Target, a Clp R domain-containing protein from Burkholderia (possibly one domain of it): MMLVDLAPLMNRLNAYTRRALGKGIGQCVAYGQYEISVEHLLVNLLDDDQADIPLLLHGRNVDAALVRHAIRQSIETRRTGNVGRPAFSPLLYDLLQDAWLIASVNLNESCIRSGAIMLALVARWNYYSLGKYAPTLGKLDRNLMRREFRQIRDVSIEAHLHVCVAG

Starting nanobody: EVQLVESGGGLVQAGGSLRLSCVASGIDISDNYLAWYRQPPGNERDWVATIGEDSTNYADSVKGRFTVSRDNAKNTLYLQMNSLEPEDTATYYCWDYFYEIWGQGTLVTVSS

Backbone model:
């Protein structure tokens, strides 16, 4: 459920997360799928090992490559044959709103960096069904993840992505 | 404030050409997945063409005749339409998959 206008929310994405979502949209369209999903976003957020999410997973001894593989498999089983326009899934809207709340309130970030997206997934892990991709994801603790984010915040490639306003 | 505005539509004879533009304001459409759709009179909107970061795709009915392109510096999506046929008569809309926004449409009429 959208509680805020989509365009201002999307303009809060940093360059890395914006590109990852764009890639996910493209994959959904190319595969003829019906929904642009959390999986489409998350698989692309895992592409650069120096970005927030792979660094967070590494710090928690979770193999990002195994997670990426599981997410790709989930995407590949989705219904295809869509000849129309795909829609964003309701969970994707919720995730981006949760991530903005975490970034702005808890992290004092001007943009949504992918670490905020990961924290949102962990904070409401049952809602987002995060553990379906790997059993180890179901064991991630919200408080430990917030501490790990502080460890990687300044070394991530996303640390330098301060400008997020598109218009 | 946020909008897509199509232009370049009009009346053209069969075999002719038109170039449509879709200018974005209030948002940045650079590298977004964008599409052209068209709505023939009394019908549903049909997909025409899609442009992504590294790819373009076309409906079979327009392949070889239409070319989608963009100019990120001008925040503008284009549709070059060649060898127009009466069946191409429609209101043409641009769509941004990232922002989930339509333009207002521009009418193309192809006379026999």
């Amino acid at each position: 459920m959208m509680l805020v206008d989509l365009a201002p929310l999307m303009n809060r994405l940093n360059a890395y997360t914006r590109r990852a979502l764009g890639k996910g949209i493209g994959q959904c369209v190319a595969y003829g799928q019906y929904e642009i999903s959390v999986e489409h976003l998350l698989v692309n957020l895992l592409d650069d090992d120096q970005a927030d999410i792979p660094l967070l997973l590494h710090g928690r001894n979770v193999d990002a490559a195994l997670v990426r593989h599981a997410i790709r498999q989930s995407i590949e089983t989705r219904r295809t044959g869509n000849v129309g326009r795909p829609a964003f899934s309701p969970l994707l809207y919720d995730l981006l709103q949760d991530a903005w709340l975490i970034a702005s309130v808890n992290l004092n970030e001007s943009c949504i960096r992918s670490g905020a997206i990961m924290l949102a997934l962990v904070a409401r892990w049952n809602y987002y069904s995060l553990g379906k991709y790997a059993p180890t994801l179901g064991k991630l603790d919200r408080n430990l993840m917030r501490r790990e984010f502080r460890q990687i915040r300044d070394v991530s490639i996303e640390a330098h992505l301060h400008v997020c306003v598109a218009g | 404030e946020v909008q897509l505005v199509e232009s370049g539509g009009g009346l053209v004879q069969a075999g002719g050409s038109l170039r449509l533009s879709c200018v974005a304001s209030g948002i940045d459409i650079s590298d977004n997945y964008l599409a052209w759709y068209r709505q023939p009179p009394g019908n549903e909107r049909d997909w025409v063409a899609t442009i992504g970061e590294d790819s373009t795709n076309y409906a079979d009915s327009v392949k070889g005749r239409f070319t989608v392109s963009r100019d990120n510096a001008k925040n503008t999506l284009y549709l070059q339409m060649n060898s127009l046929e009466p069946e191409d008569t429609a209101t043409y809309y641009c769509w941004d998959y990232f922002y989930e926004i339509w333009g207002q449409g521009t009418l193309v009429t192809v006379s026999s």

The site combines a helical face of the target, including R18, R19, I25 and V29, with loop residues such as R85 and F88. Numbering is sequential along each chain, not an antibody scheme. All structures are computed, and every verdict on binding comes from a prediction, not a measurement.

## Positions 30, 31 and 32

What does S30->E + D31->Y + N32->E do in the binder's CDR1? Predicted binding is stronger, and this design becomes the running best. N32's hydrogen bond to the target's R18 becomes a salt bridge from E32. Y31 gains a backbone hydrogen bond to that arginine, while position 30 still has no steady contact. Charge pairing plausibly helps, but the changes are not tested separately.

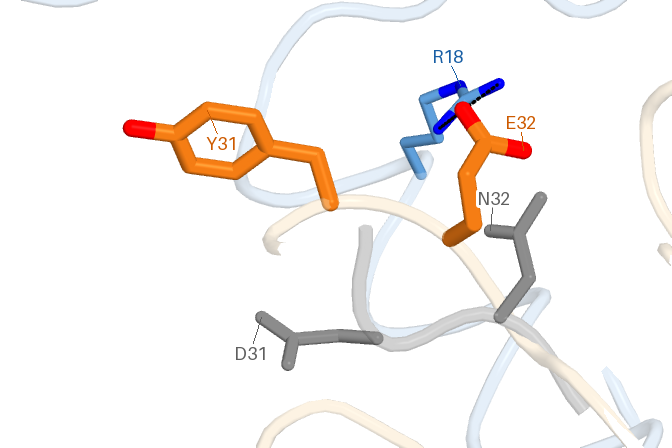
N32->E and D31->Y beside R18, with old side chains gray, new ones orange and target residues blue. These views use one predicted model apiece and draw its polar contacts as dashes; a bond that most other predictions lack is treated as absent in the text.

## Positions 31, 33 and 50

How does Y31->F + Y33->L + T50->H fare? It scores below the running best. F31 keeps the backbone bond and reaches the target's A166. L33 trades the target's G22 and G26 for I25, which the binder's F98 loses. In CDR2, H50 meets G26 and V29, where threonine only grazed V29. No single change can be blamed.

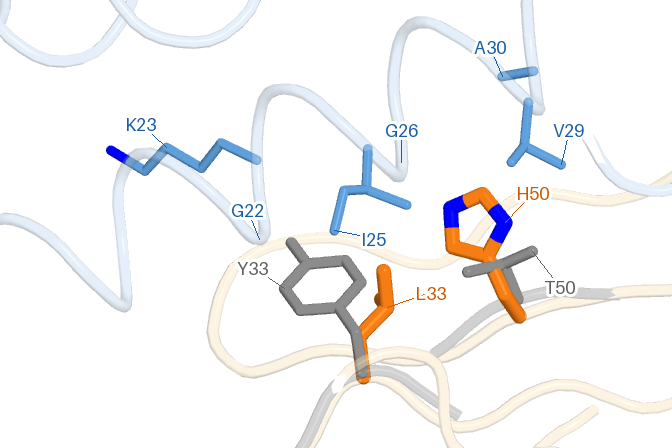
Y33->L and T50->H with target residues G22, I25, G26 and V29.

## Position 98

What happens with F98->Y in CDR3? The design is predicted to bind worse. F98 lies against the target's M10, R18, L21 and I25. Tyrosine adds hydrogen bonds to the backbone of R18 and G22 but loses M10, suggesting that this largely hydrophobic patch prefers a nonpolar ring.

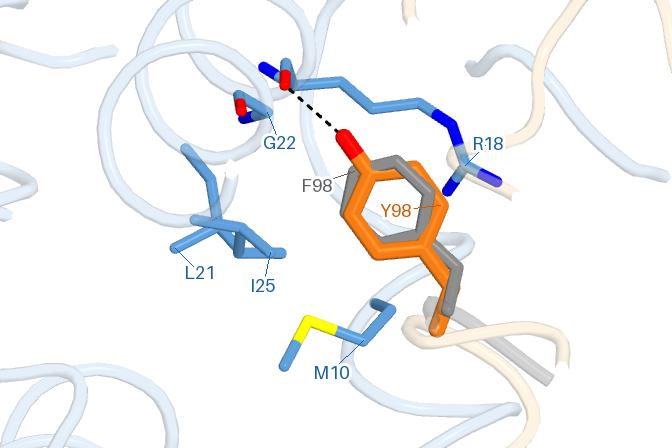
F98->Y among target residues M10, R18, L21, G22 and I25.

## Position 53

Does E53->R in CDR2 matter? It is predicted to be neutral and is not kept. Glutamate rested against the target's R19, and arginine puts a like charge there. The binder's D54, however, gains a salt bridge to R19 and contact with K23, which may offset the repulsion.

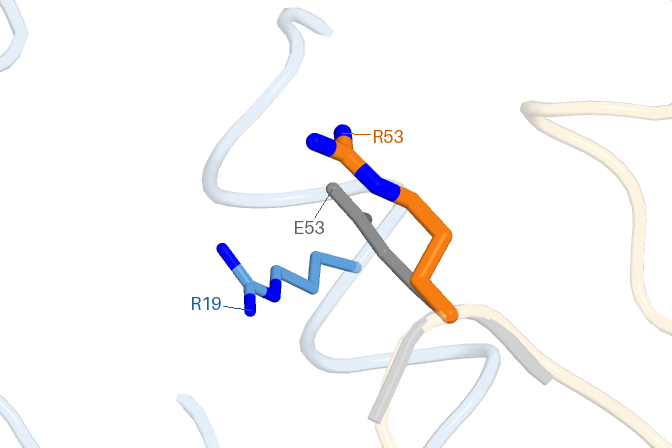
E53->R beside the target's R19.

## Valine at 97

How does Y97->V in CDR3 compare? Predicted binding is much weaker. Tyrosine spans the target's I25 and V29, whereas valine reaches only I25. A short, branched side chain seems a poor substitute for the ring.

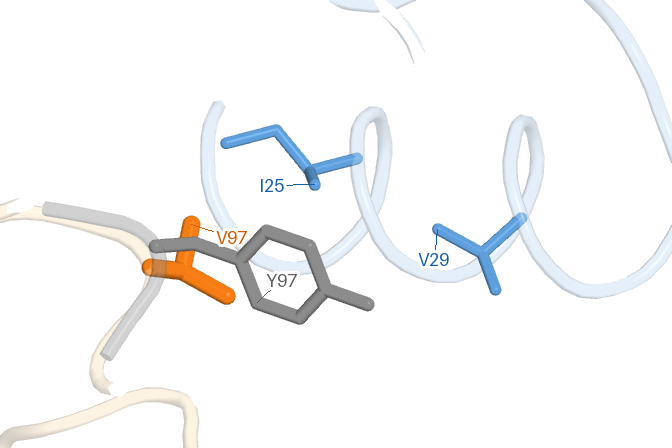
Y97->V with the target's I25 and V29.

## Isoleucine at 97

And Y97->I? It scores far below the running best. Isoleucine also misses the target's V29, while the binder's Y31 loses its bond to R18 and F98 loses I25. Hydrophobicity alone appears insufficient here.

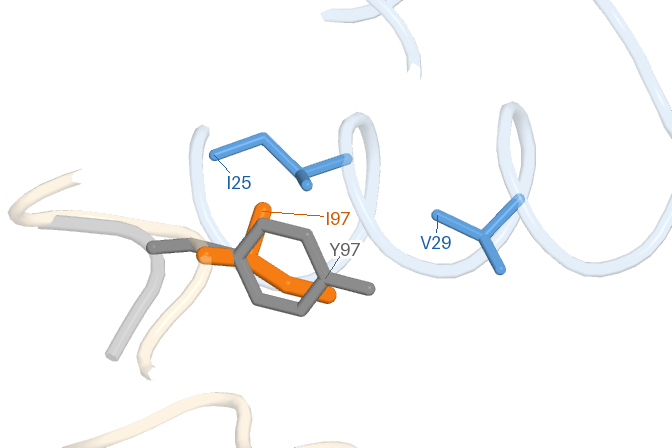
Y97->I with the target's I25 and V29.

## Glycine at 97

What about Y97->G, which removes the side chain? It is predicted to be deleterious, though less so than valine or isoleucine. Glycine only brushes the target's I25 and F88, and the binder loses Y31's bond to R18 and F98's contact with M10. Neighbours may partly fill the gap, as the binder's Y33 reaches V29 and W95 reaches I25 and P86.

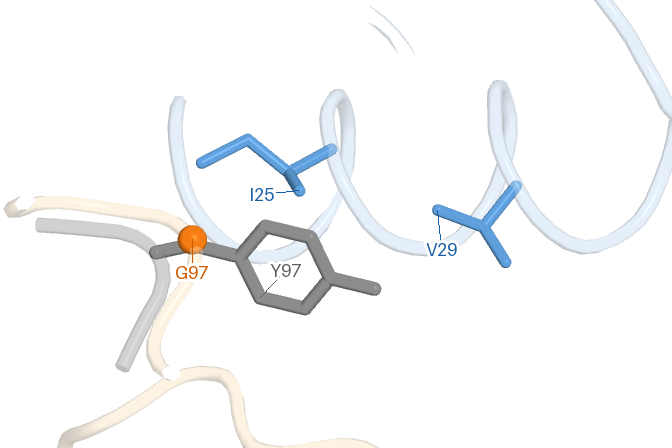
Y97->G with the target's I25 and V29.

## Position 33

What follows from Y33->A in CDR1? The design is predicted to bind worse. Tyrosine covers the target's G22 and G26, while alanine, like leucine earlier, touches I25 instead. Glycines leave a helix surface open, which probably suits a flat ring.

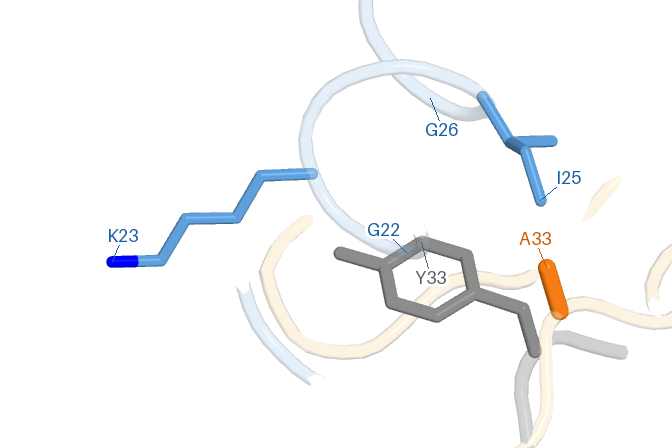
Y33->A with target residues G22, I25 and G26.

## Phenylalanine at 100

Does E100->F in CDR3 make a difference? It scores about level with the running best and is not kept. Glutamate makes only glancing contact with the target's L6, R85 and F88, while phenylalanine settles against L6, A7, M10 and F88. The binder's D54 also pairs with R19. Losses may cancel these gains, since its F98 leaves I25 and Y99 loses a hydrogen bond to N11.

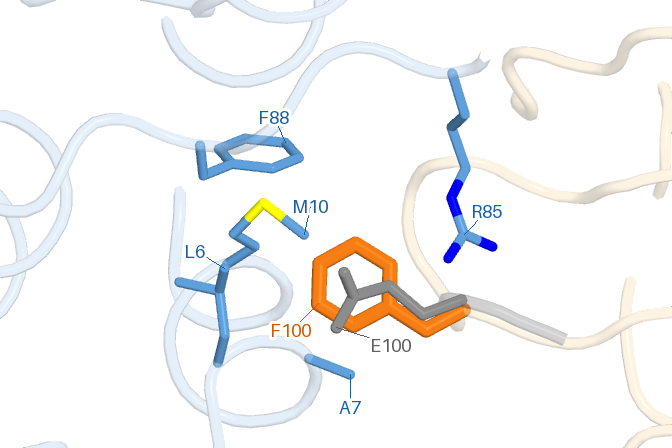
E100->F among target residues L6, A7, M10, R85 and F88.

## Position 31

Where does Y31->I leave the design? Predicted binding is far weaker. Isoleucine touches the target's V165 but loses the backbone bond to R18, and the binder's F98 loses M10. Tyrosine and phenylalanine both support that bond, so an aromatic residue may help position CDR1.

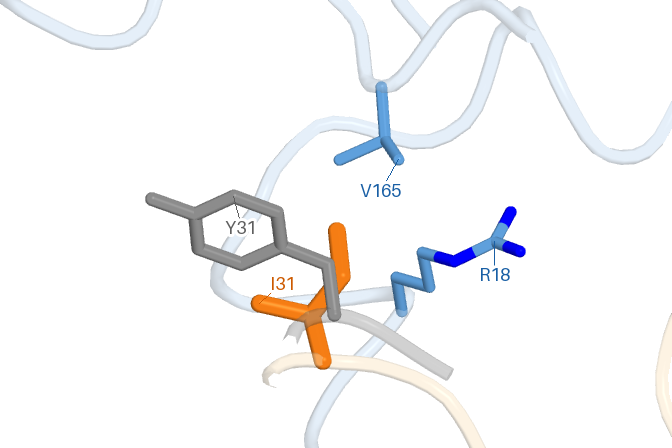
Y31->I with the target's R18 and V165.

## Position 50

What is the effect of T50->K? It is predicted to be strongly deleterious. Threonine sits at the edge of the target's V29, and with lysine the complex cannot be placed reliably. A long, charged side chain may fit poorly there, but there are no dependable contacts to confirm it.

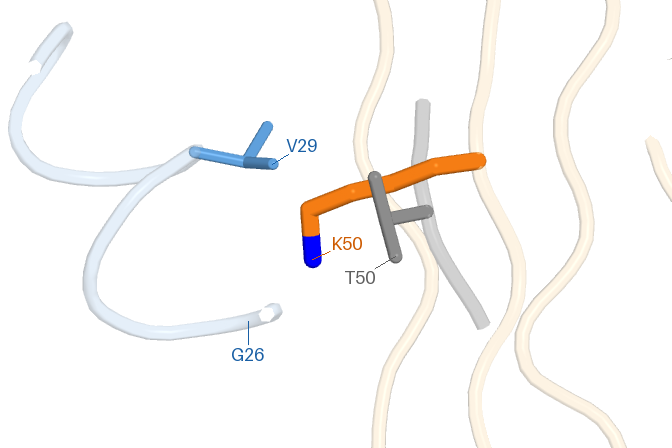
T50->K with the target's G26 and V29.

## Proline at 100

How does E100->P turn out? The design is predicted to bind much worse. Glutamate's light contacts shrink to a graze of the target's L6, although the binder's D54 gains its salt bridge to R19. These shifts hardly explain the drop. Since phenylalanine is tolerated, proline's backbone constraint on CDR3 is a possible cause.

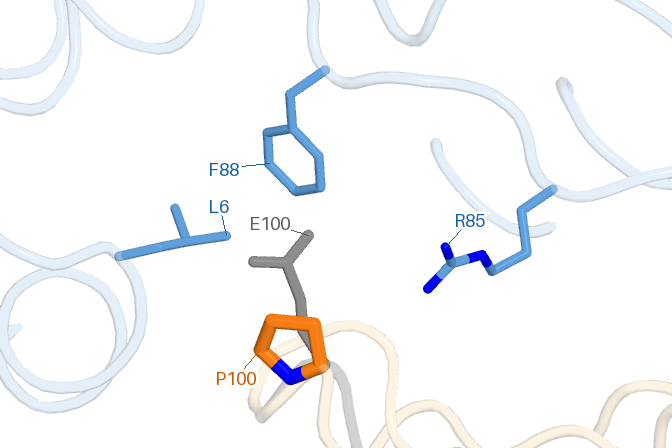
E100->P with target residues L6, R85 and F88.

## Position 55

What does S55->E do in CDR2? It scores above the running best and is carried forward. Serine had no steady contact, while glutamate lightly touches the target's G22, K23 and G26. Extra negative charge may suit the nearby K23 and R19. The binder's D54 pairs with R19 too, but that bridge also appears in neutral and weaker-scoring designs, so it cannot ensure a gain.

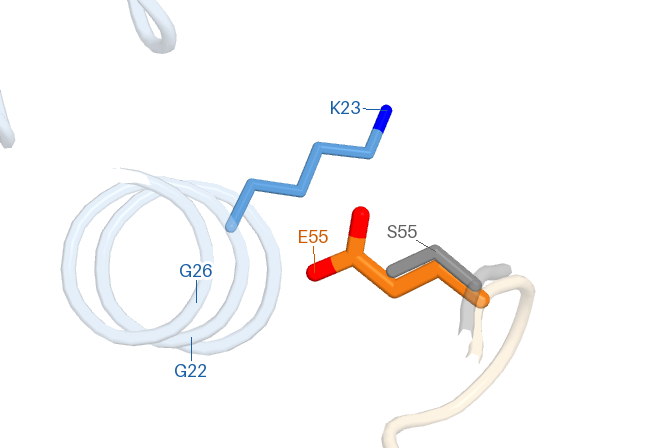
S55->E with target residues G22, K23 and G26.

## Positions 50, 97 and 100

What comes of T50->G + Y97->K + E100->Y? Predicted binding is much weaker, and no reliable arrangement of the complex emerges. In the running best, T50 meets the target's V29, Y97 covers I25 and V29, and E100 touches L6. Replacing the ring at 97 with a charge is a likely liability, though the changes cannot be separated.

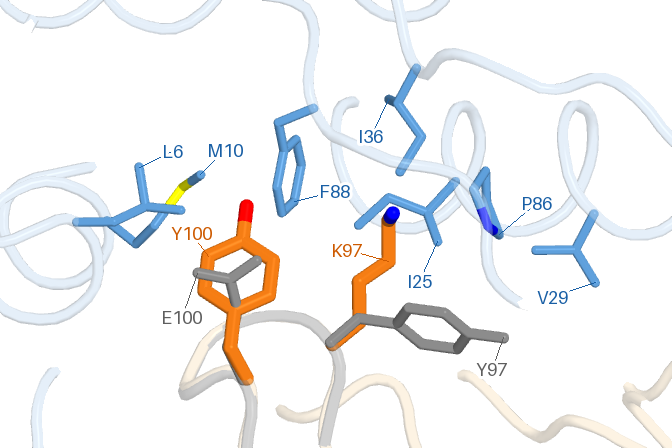
E100->Y and Y97->K laid onto the earlier design's pose, with target residues including L6, I25, V29 and F88.

## Position 57

How does N57->Y in CDR2 compare? It is predicted to be beneficial and is kept. Asparagine contacts the target's A30, and tyrosine covers both A30 and G26, plausibly because these small residues leave room for a ring. The binder's Y33 shifts from G26 to K23 and F98 gains G22, while Y99 loses A7 and its hydrogen bond to N11.

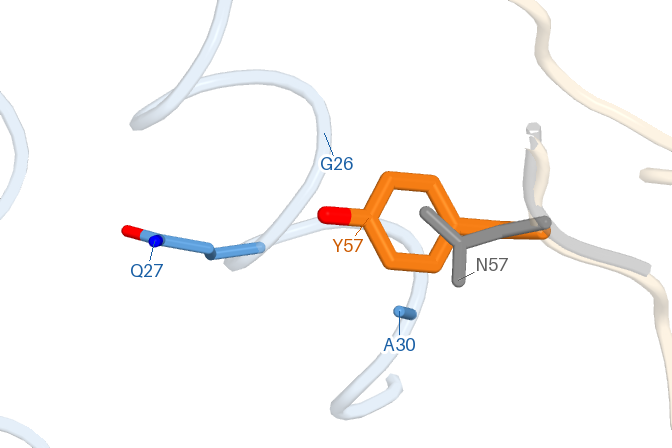
N57->Y with target residues G26, Q27 and A30.

## What this target wants

The best design overall carries S30->E + D31->Y + N32->E + S55->E + N57->Y. It is predicted to bind far better than the start, with a confidently modelled interface.

Its sequence: EVQLVESGGGLVQAGGSLRLSCVASGIDIEYEYLAWYRQPPGNERDWVATIGEDETYYADSVKGRFTVSRDNAKNTLYLQMNSLEPEDTATYYCWDYFYEIWGQGTLVTVSS

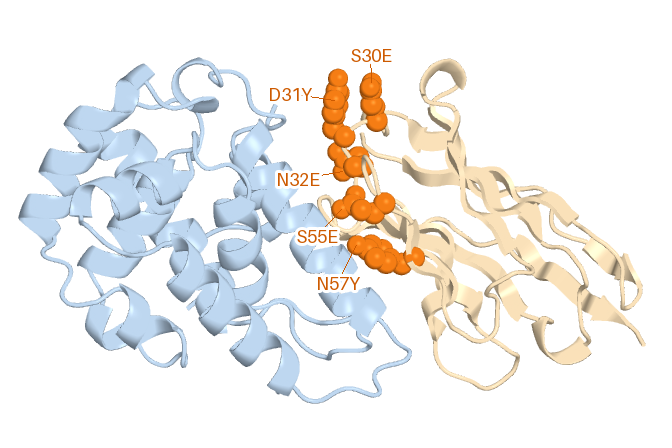
The final complex, target pale blue and binder pale orange, with side chains that differ from the start as orange spheres.

The predictions favor aromatic rings along the target's helical face: Y97 over I25 and V29, F98 against M10 and L21, Y33 over G22, and Y57 over G26 and A30. They also favor Y31, with its backbone bond to R18, and acidic residues near the target's basic ones. E32 pairs with R18, E53 and D54 pair with R19, and E55 is preferred to serine, although the acid at 53 appears dispensable. The binder's Y37, W47, W95 and W102 contact the target's loop from V83 to R85, but go untested.

The predictions argue against smaller, nonaromatic replacements at binder positions 31, 33 and 97, a hydroxyl on F98, lysine at 50 and proline at 100. Added contacts alone do not guarantee a better prediction, particularly when existing packing is lost.